Scientist: The target is a bacterial nitroreductase family deazaflavin-dependent oxidoreductase.

Target sequence: MTSSGYDCSRRPINSASSSRRTKINSSSKRSSEQYLYLISRGRRSGLPREIEIWFTEREGRFFVIAEYSTSKWVENIRSNPAVQVRVAGAQFAASARILSPETEPLLVIAVQNLSKEKYGWGDGLVVELLPSTRSEGP

Starting binder: QPKRRKRYSENRAKIIAGLFIQAAKDGKISREEFKELISSQVSKLDPEYAEIIASVLKKNGYTEIAKTLLESPELTAETLISIYEELLRLQ

Colleague: Every structure and binding effect here is computed rather than measured.

Scientist: The first trial is R5A/K6R/L19H. In the binder's first helix, Arg5 rests against target Tyr68, Lys6 grazes it, and Leu19 meets target Pro105 and Ile109. What happens?

Colleague: It ranks far worse, with no reliable placement on the target. Polar histidine may suit that nonpolar patch poorly, but its effect can't be separated from the other mutations.

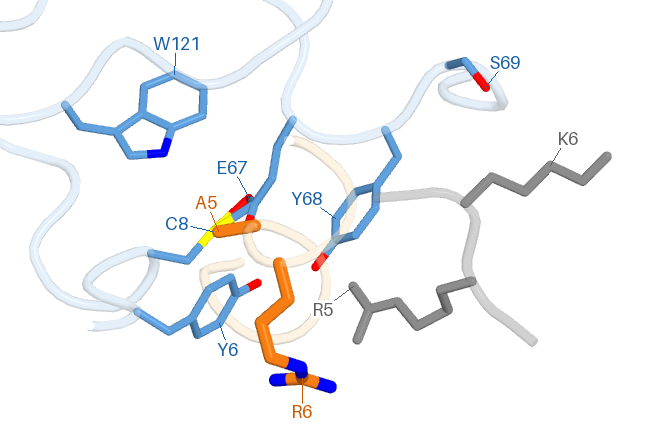
R5A/K6R is overlaid on the earlier pose near target Glu67, Tyr68 and Trp121, with old side chains gray, new ones orange and target residues blue. These views use one predicted model apiece and draw its polar contacts as dashes; some don't hold up in repeat predictions, and the text doesn't count them.

Scientist: And R5E/K14G/K44R? Binder Arg5 touches target Tyr68, Lys14 lies against target Pro101 and Glu102, and Lys44, in a loop, has no lasting contact.

Colleague: Computed binding is about level, so the start remains the running best. Binder Glu5 loses the contact and Gly14 only brushes its neighbors, while binder Ile29 gains target Leu106. Either the lost contacts matter little or the new one compensates.

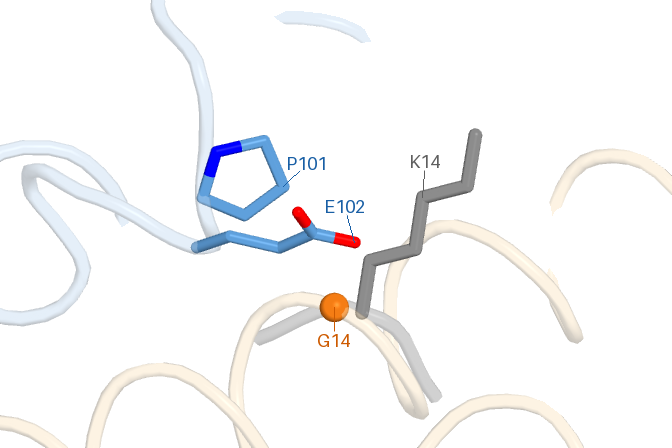
K14G is shown beside target Pro101 and Glu102.

Scientist: What about I15F/Q22Y/V56R? Binder Ile15 sits among target Pro101, Val108 and Ile109, Gln22 touches target Leu106, and Val56, in the third helix, meets target Glu102.

Colleague: That is a large predicted loss, and no dependable complex emerges. All three side chains grow, so crowding is plausible, though I can't say where.

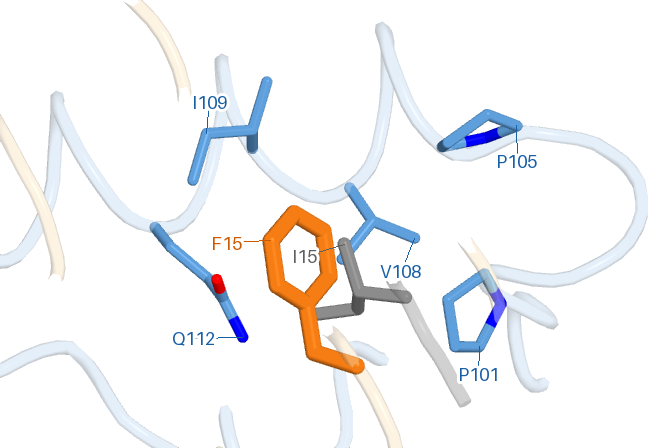
I15F appears among target Pro101, Val108 and Ile109.

Scientist: Next is R12Q/G18V/L19T. Binder Arg12 forms a salt bridge with target Asp123, Gly18 skims target Pro101, Glu102 and Pro105, and Leu19 covers target Pro105 and Ile109.

Colleague: Computed binding drops sharply, leaving the binder's position uncertain. Removing the charge, adding bulk at the glycine and shortening the leucine could each contribute.

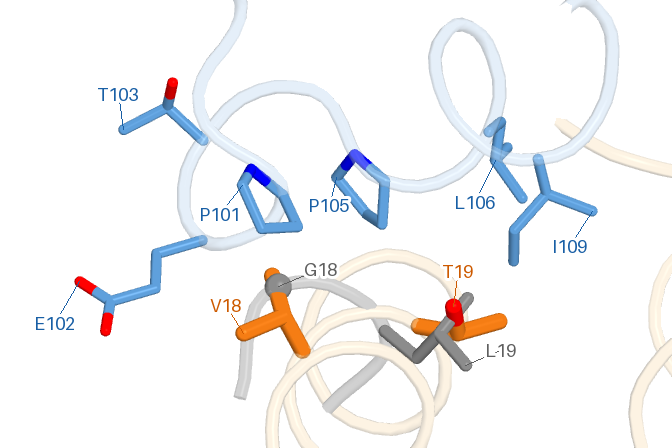
G18V/L19T is shown with target Pro101, Glu102, Pro105 and Ile109.

Scientist: How does Q22V/L37M fare? Binder Gln22 touches target Leu106, and Leu37, in the second helix, touches target Leu106 and Ile109.

Colleague: It ranks better and becomes the running best. Binder Val22 contacts target Pro105 as well as Leu106, binder Met37 keeps the leucine's partners, and binder Ile29 joins in at target Leu106. Valine probably suits this greasy surface better than a polar amide, although methionine may share the credit.

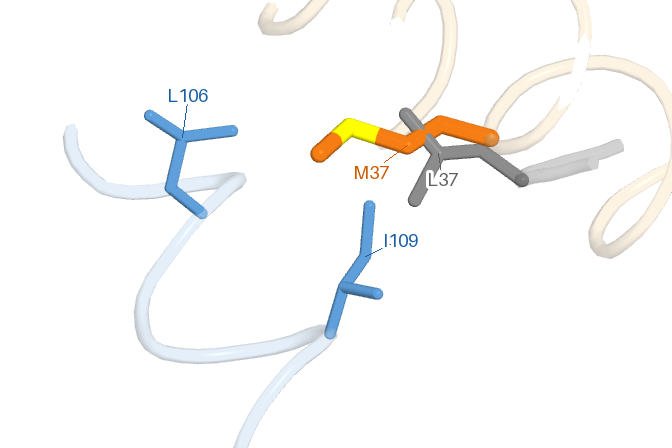
L37M appears beside target Leu106 and Ile109.

Scientist: From there, what does R4I/G18Q do? Binder Arg4 has no regular partner, and Gly18 lies just within reach of target Pro101, Glu102 and Pro105.

Colleague: It is expected to hurt badly, and gives no trustworthy pose. Glycine may be letting the helix approach the target where a side chain wouldn't fit.

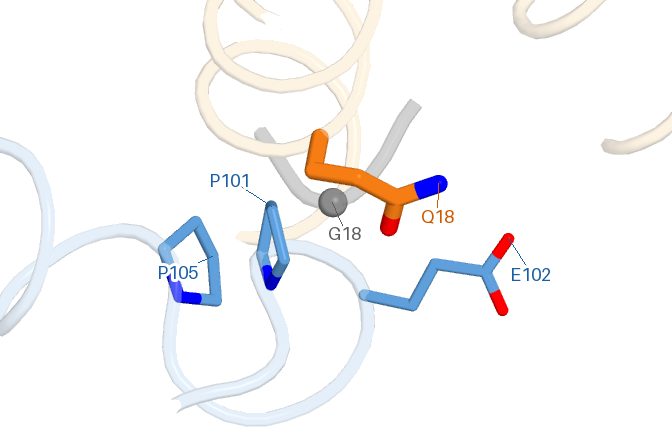
G18Q is drawn with target Pro101, Glu102 and Pro105.

Scientist: And V22Q/E51K? Binder Val22 rests on target Pro105 and Leu106, while Glu51, in the third helix, makes no sustained contact.

Colleague: Computed binding goes down. The binder's restored Gln22 only grazes target Thr103, Pro105 and Leu106. That supports a preference for valine here, though the charge reversal at position 51 could also matter.

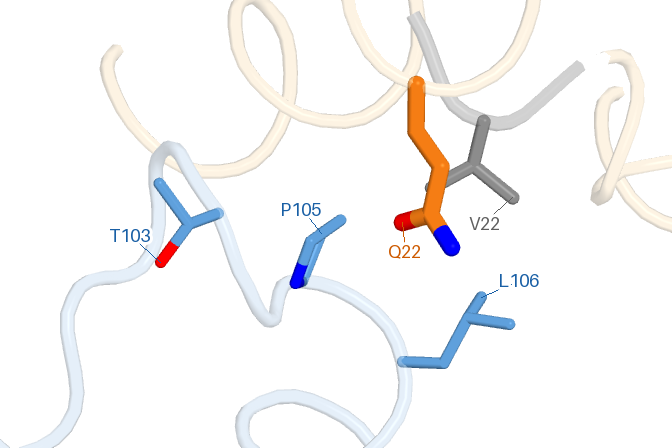
V22Q is shown near target Thr103, Pro105 and Leu106.

Scientist: Then comes R7F/G18L. Binder Arg7 has a salt bridge to target Glu67 and leans on target Tyr68, and Gly18 still skims target Pro101, Glu102 and Pro105.

Colleague: This ranks far worse, without a credible bound arrangement. Phenylalanine can't form the salt bridge, but I suspect crowding at binder position 18. Valine, glutamine and leucine there all accompany the same result, although none is tried alone.

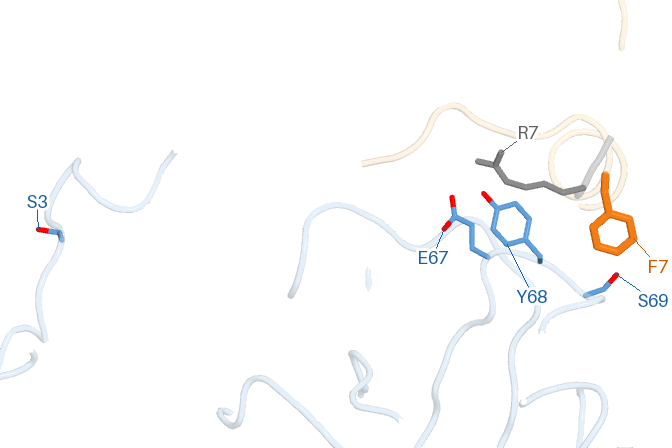
R7F appears beside target Glu67, Tyr68 and Ser69.

Scientist: What of K3F/R7Y? Binder Lys3 has no consistent contact, and Arg7 again engages target Glu67 and Tyr68.

Colleague: It is a predicted gain, and both mutations enter the running best. Binder Tyr7 lies against target Ser69 and hydrogen-bonds to the backbone of target Leu125, while binder Phe3 finds no partner. Binder Arg4 gains a hydrogen bond to target Tyr68, Tyr8 settles against target Trp121 and Asp123, and binder Met37 loses target Ile109. Tyrosine offers both a ring and a hydroxyl, which may seat this end of the helix better, but a contribution from K3F remains possible.

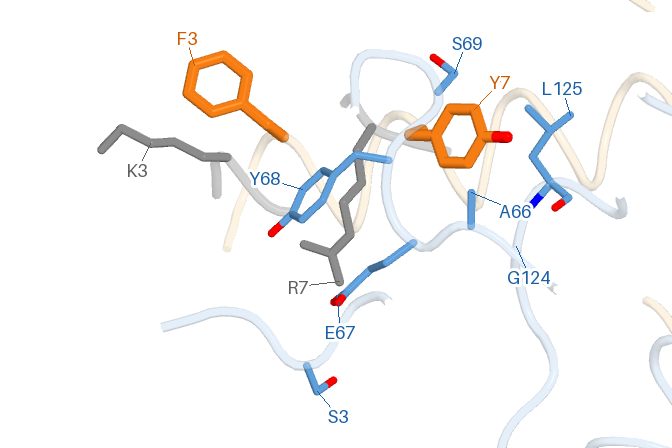
K3F/R7Y is drawn with target Glu67, Tyr68, Ser69 and Leu125.

Scientist: How about M37G/K44P? Binder Met37 now touches target Leu106, and Lys44 has no regular contact.

Colleague: The pair is expected to hurt. Binder Gly37 merely brushes target Ile109, and binder Val22 loses target Leu106. Binder Gln41 trades target Ile109 for a hydrogen bond to target Gln112. Thinner nonpolar packing is a likely cause, though glycine and proline may also disturb the fold.

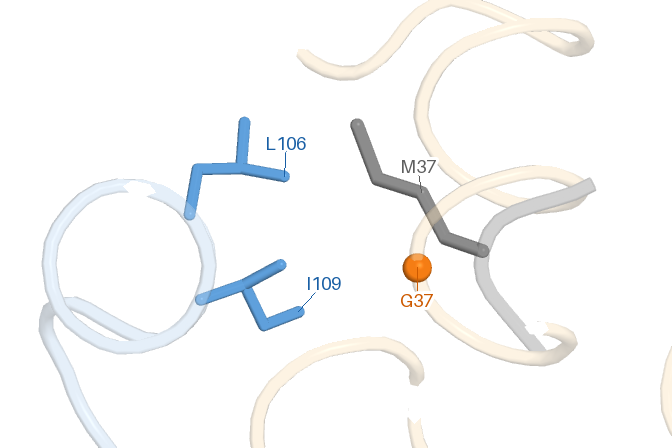
M37G is shown beside target Leu106 and Ile109.

Scientist: Next is I15T/V42D. Binder Ile15 nestles among target Pro101, Val108 and Ile109, and Val42, in a binder loop, makes no lasting contact.

Colleague: Computed binding falls a long way. Binder Thr15 keeps only target Ile109, the pose shifts, and binder Arg4 and Tyr7 lose their recently gained contacts. A smaller, polar residue probably fits this patch poorly, and the aspartate may add its own cost.

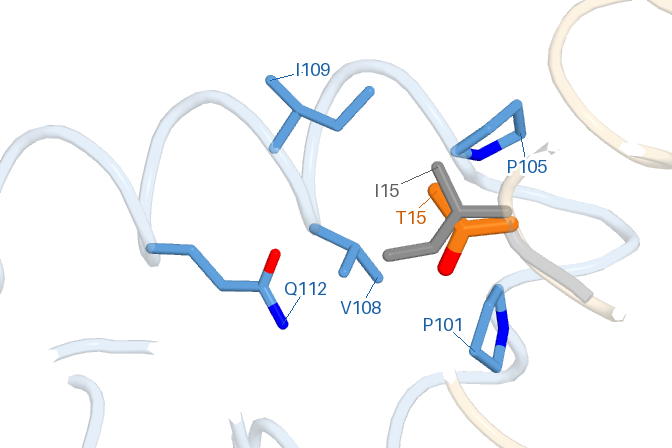
I15T appears with target Pro101, Val108 and Ile109.

Scientist: And I15T/A77T? Binder Ile15 starts with the same partners, and Ala77, in the fifth helix, has no stable one.

Colleague: Again, a large predicted loss. Binder Thr15 meets target Pro105 and Ile109, and binder Met37 regains target Ile109, but binder Arg4 loses its bond to target Tyr68. Both threonine variants give up packing against target Pro101 and Val108, which points toward I15T without isolating it.

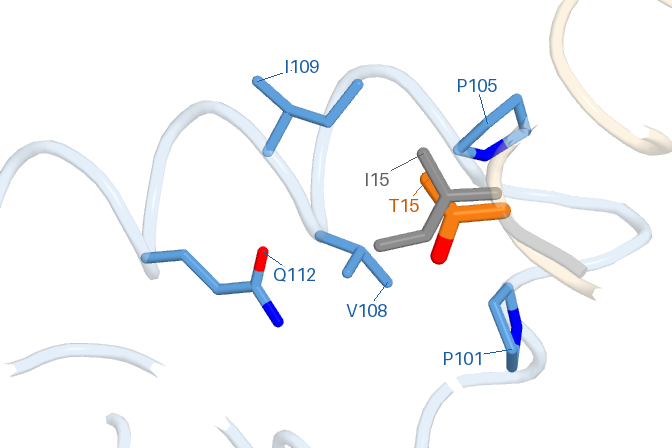
I15T is drawn near target Pro101, Pro105, Val108 and Ile109.

Scientist: What does I15Y/M37A do? Binder Ile15 occupies that same patch, and Met37 touches target Leu106.

Colleague: It ranks far worse, and the predictions can't place the binder reliably. Tyrosine, like phenylalanine earlier, may be too bulky at position 15, while alanine removes most of the methionine's reach.

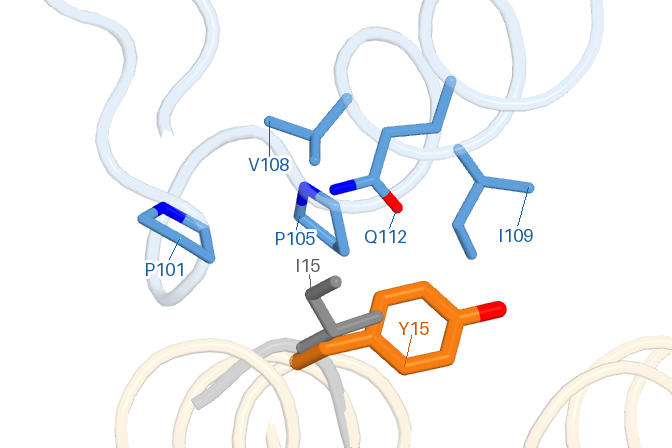
I15Y is overlaid on the earlier pose among target Pro101, Val108 and Ile109.

Scientist: How does R12K/V42D fare? In the running best, neither binder Arg12 nor Val42 holds a steady contact with the target.

Colleague: It is expected to hurt greatly. Neither new residue gains a partner. Binder Val22 loses target Leu106, and binder Met37 replaces Gln41 against target Ile109. Those shifts hardly explain so large a loss. Since both V42D variants fare badly, aspartate may unsettle the binder's own structure.

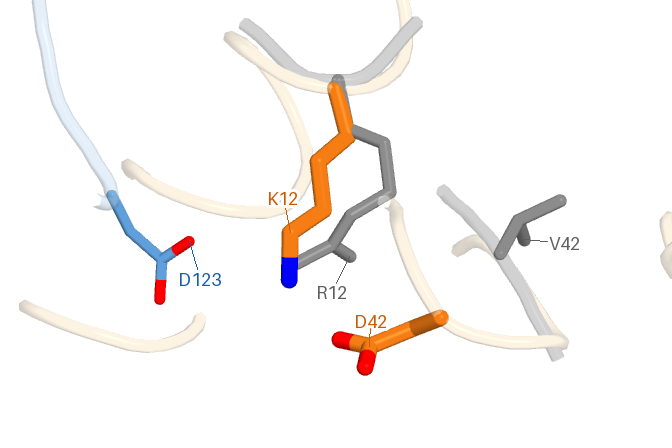
R12K/V42D is shown with target Asp123.

Scientist: What about F3E/N11L/L88M? Binder Asn11 hydrogen-bonds to the backbone of target Gly124, while binder Phe3 and Leu88 have no regular partners.

Colleague: Computed binding goes up, making this the running best. Binder Leu11 fits against target Pro101, Gly124 and Leu125, while binder Glu3 and Met88 make no lasting contact. Binder Tyr7 adds a hydrogen bond to the backbone of target Ala66 and contacts target Glu67 and Tyr68, though binder Gln41 loses target Ile109. Leucine's packing plausibly outweighs the asparagine's hydrogen bond, but the three mutations are only seen together.

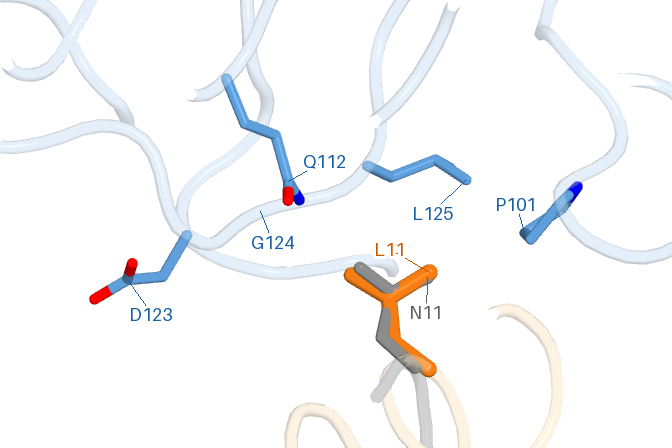
N11L appears among target Pro101, Gly124 and Leu125.

Scientist: And Y7L/S40L? Binder Tyr7 bonds to the target backbone at Ala66 and Leu125 and lies against target Glu67, Tyr68, Ser69 and Leu125. Binder Ser40 grazes target Lys116.

Colleague: It ranks about the same and isn't carried forward. Binder Leu7 touches target Tyr68 and Ser69, and binder Leu40 only brushes target Asn113 and Lys116. Binder Glu3 picks up target Tyr68 and Thr70, and binder Tyr8 exchanges a backbone bond at target Glu67 for contact with target Gly124. Binder Leu11 loses target Pro101. The changes may cancel, so the tyrosine's hydrogen bonds look replaceable.

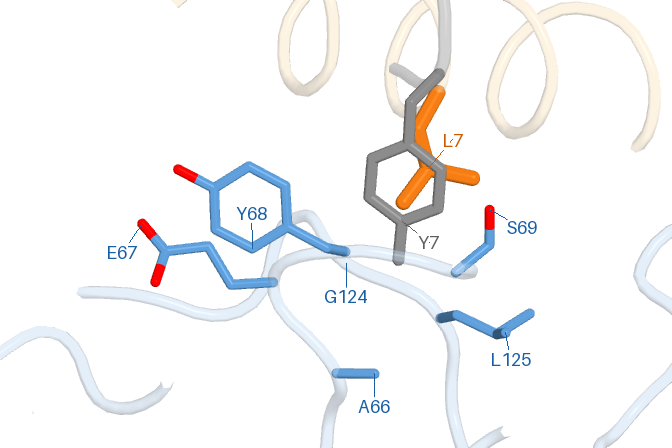
Y7L is drawn with target Ala66, Tyr68, Ser69 and Leu125.

Scientist: What happens with I15G/I29V? Binder Ile15 contacts target Pro101, Val108 and Ile109, and Ile29, in a binder loop, just reaches target Leu106.

Colleague: It ranks worse. Binder Gly15 only skims target Pro101 and Pro105, and binder Leu11 loses target Pro101. However, binder Val29 rests on target Leu106, Tyr8 gains target Gly124, Gln41 regains target Ile109, and Arg12 bridges to target Asp123. Those contacts may cushion the lost isoleucine packing, which could explain a milder loss than in the threonine variants.

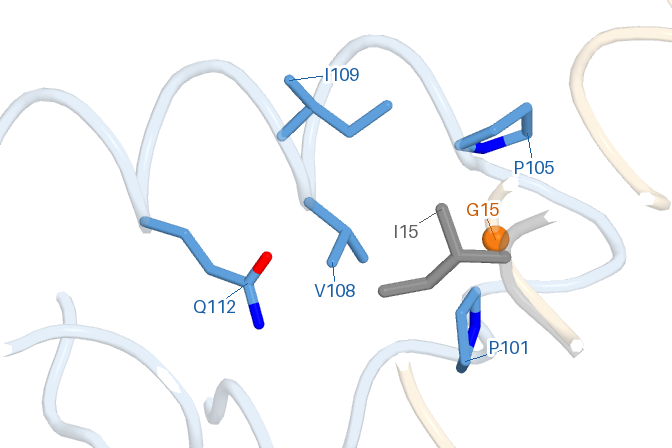
I15G is shown near target Pro101, Pro105, Val108 and Ile109.

Scientist: Which design is best overall?

Colleague: The one carrying K3E/R7Y/N11L/Q22V/L37M/L88M relative to the start. It ranks far better than the starting binder, and its interface is predicted with confidence.

Final sequence: QPERRKYYSELRAKIIAGLFIVAAKDGKISREEFKEMISSQVSKLDPEYAEIIASVLKKNGYTEIAKTLLESPELTAETLISIYEELMRLQ

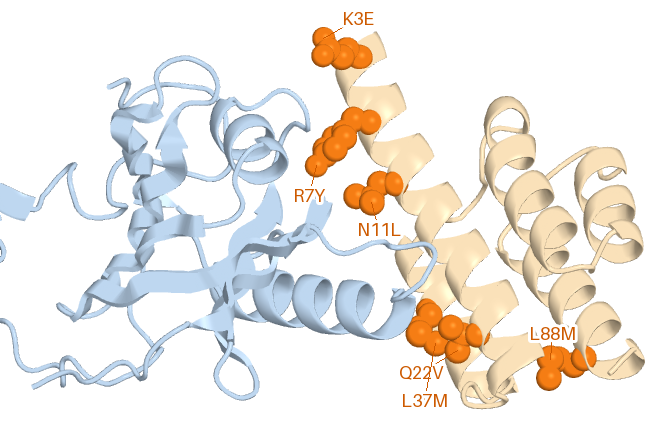
The final complex has the target in pale blue and the binder in pale orange, with side chains that differ from the start as orange spheres.

Scientist: So what does this target want from a binder?

Colleague: The predictions favor a first helix that lays aliphatic side chains along the target's nonpolar patch. Binder Leu11 and Ile15 cover target Pro101, Val108, Ile109 and Leu125 between them, with binder Lys14 alongside at target Pro101 and Glu102. Binder Leu19 and Val22 meet target Pro105, and Met37 reaches from the second helix to target Leu106 and Ile109.

At the target's loops, binder position 7 favors tyrosine, though leucine appears tolerated. Binder Tyr8 lies against target Trp121 and Asp123, and binder Arg4 supplies a positive charge for target Glu67.

The predictions disfavor designs that enlarge binder Gly18, make Ile15 aromatic, polar or tiny, make Leu19 or Val22 polar, strip back Met37, or put aspartate at position 42. Each of those cautions is inferred from mutations made in combination.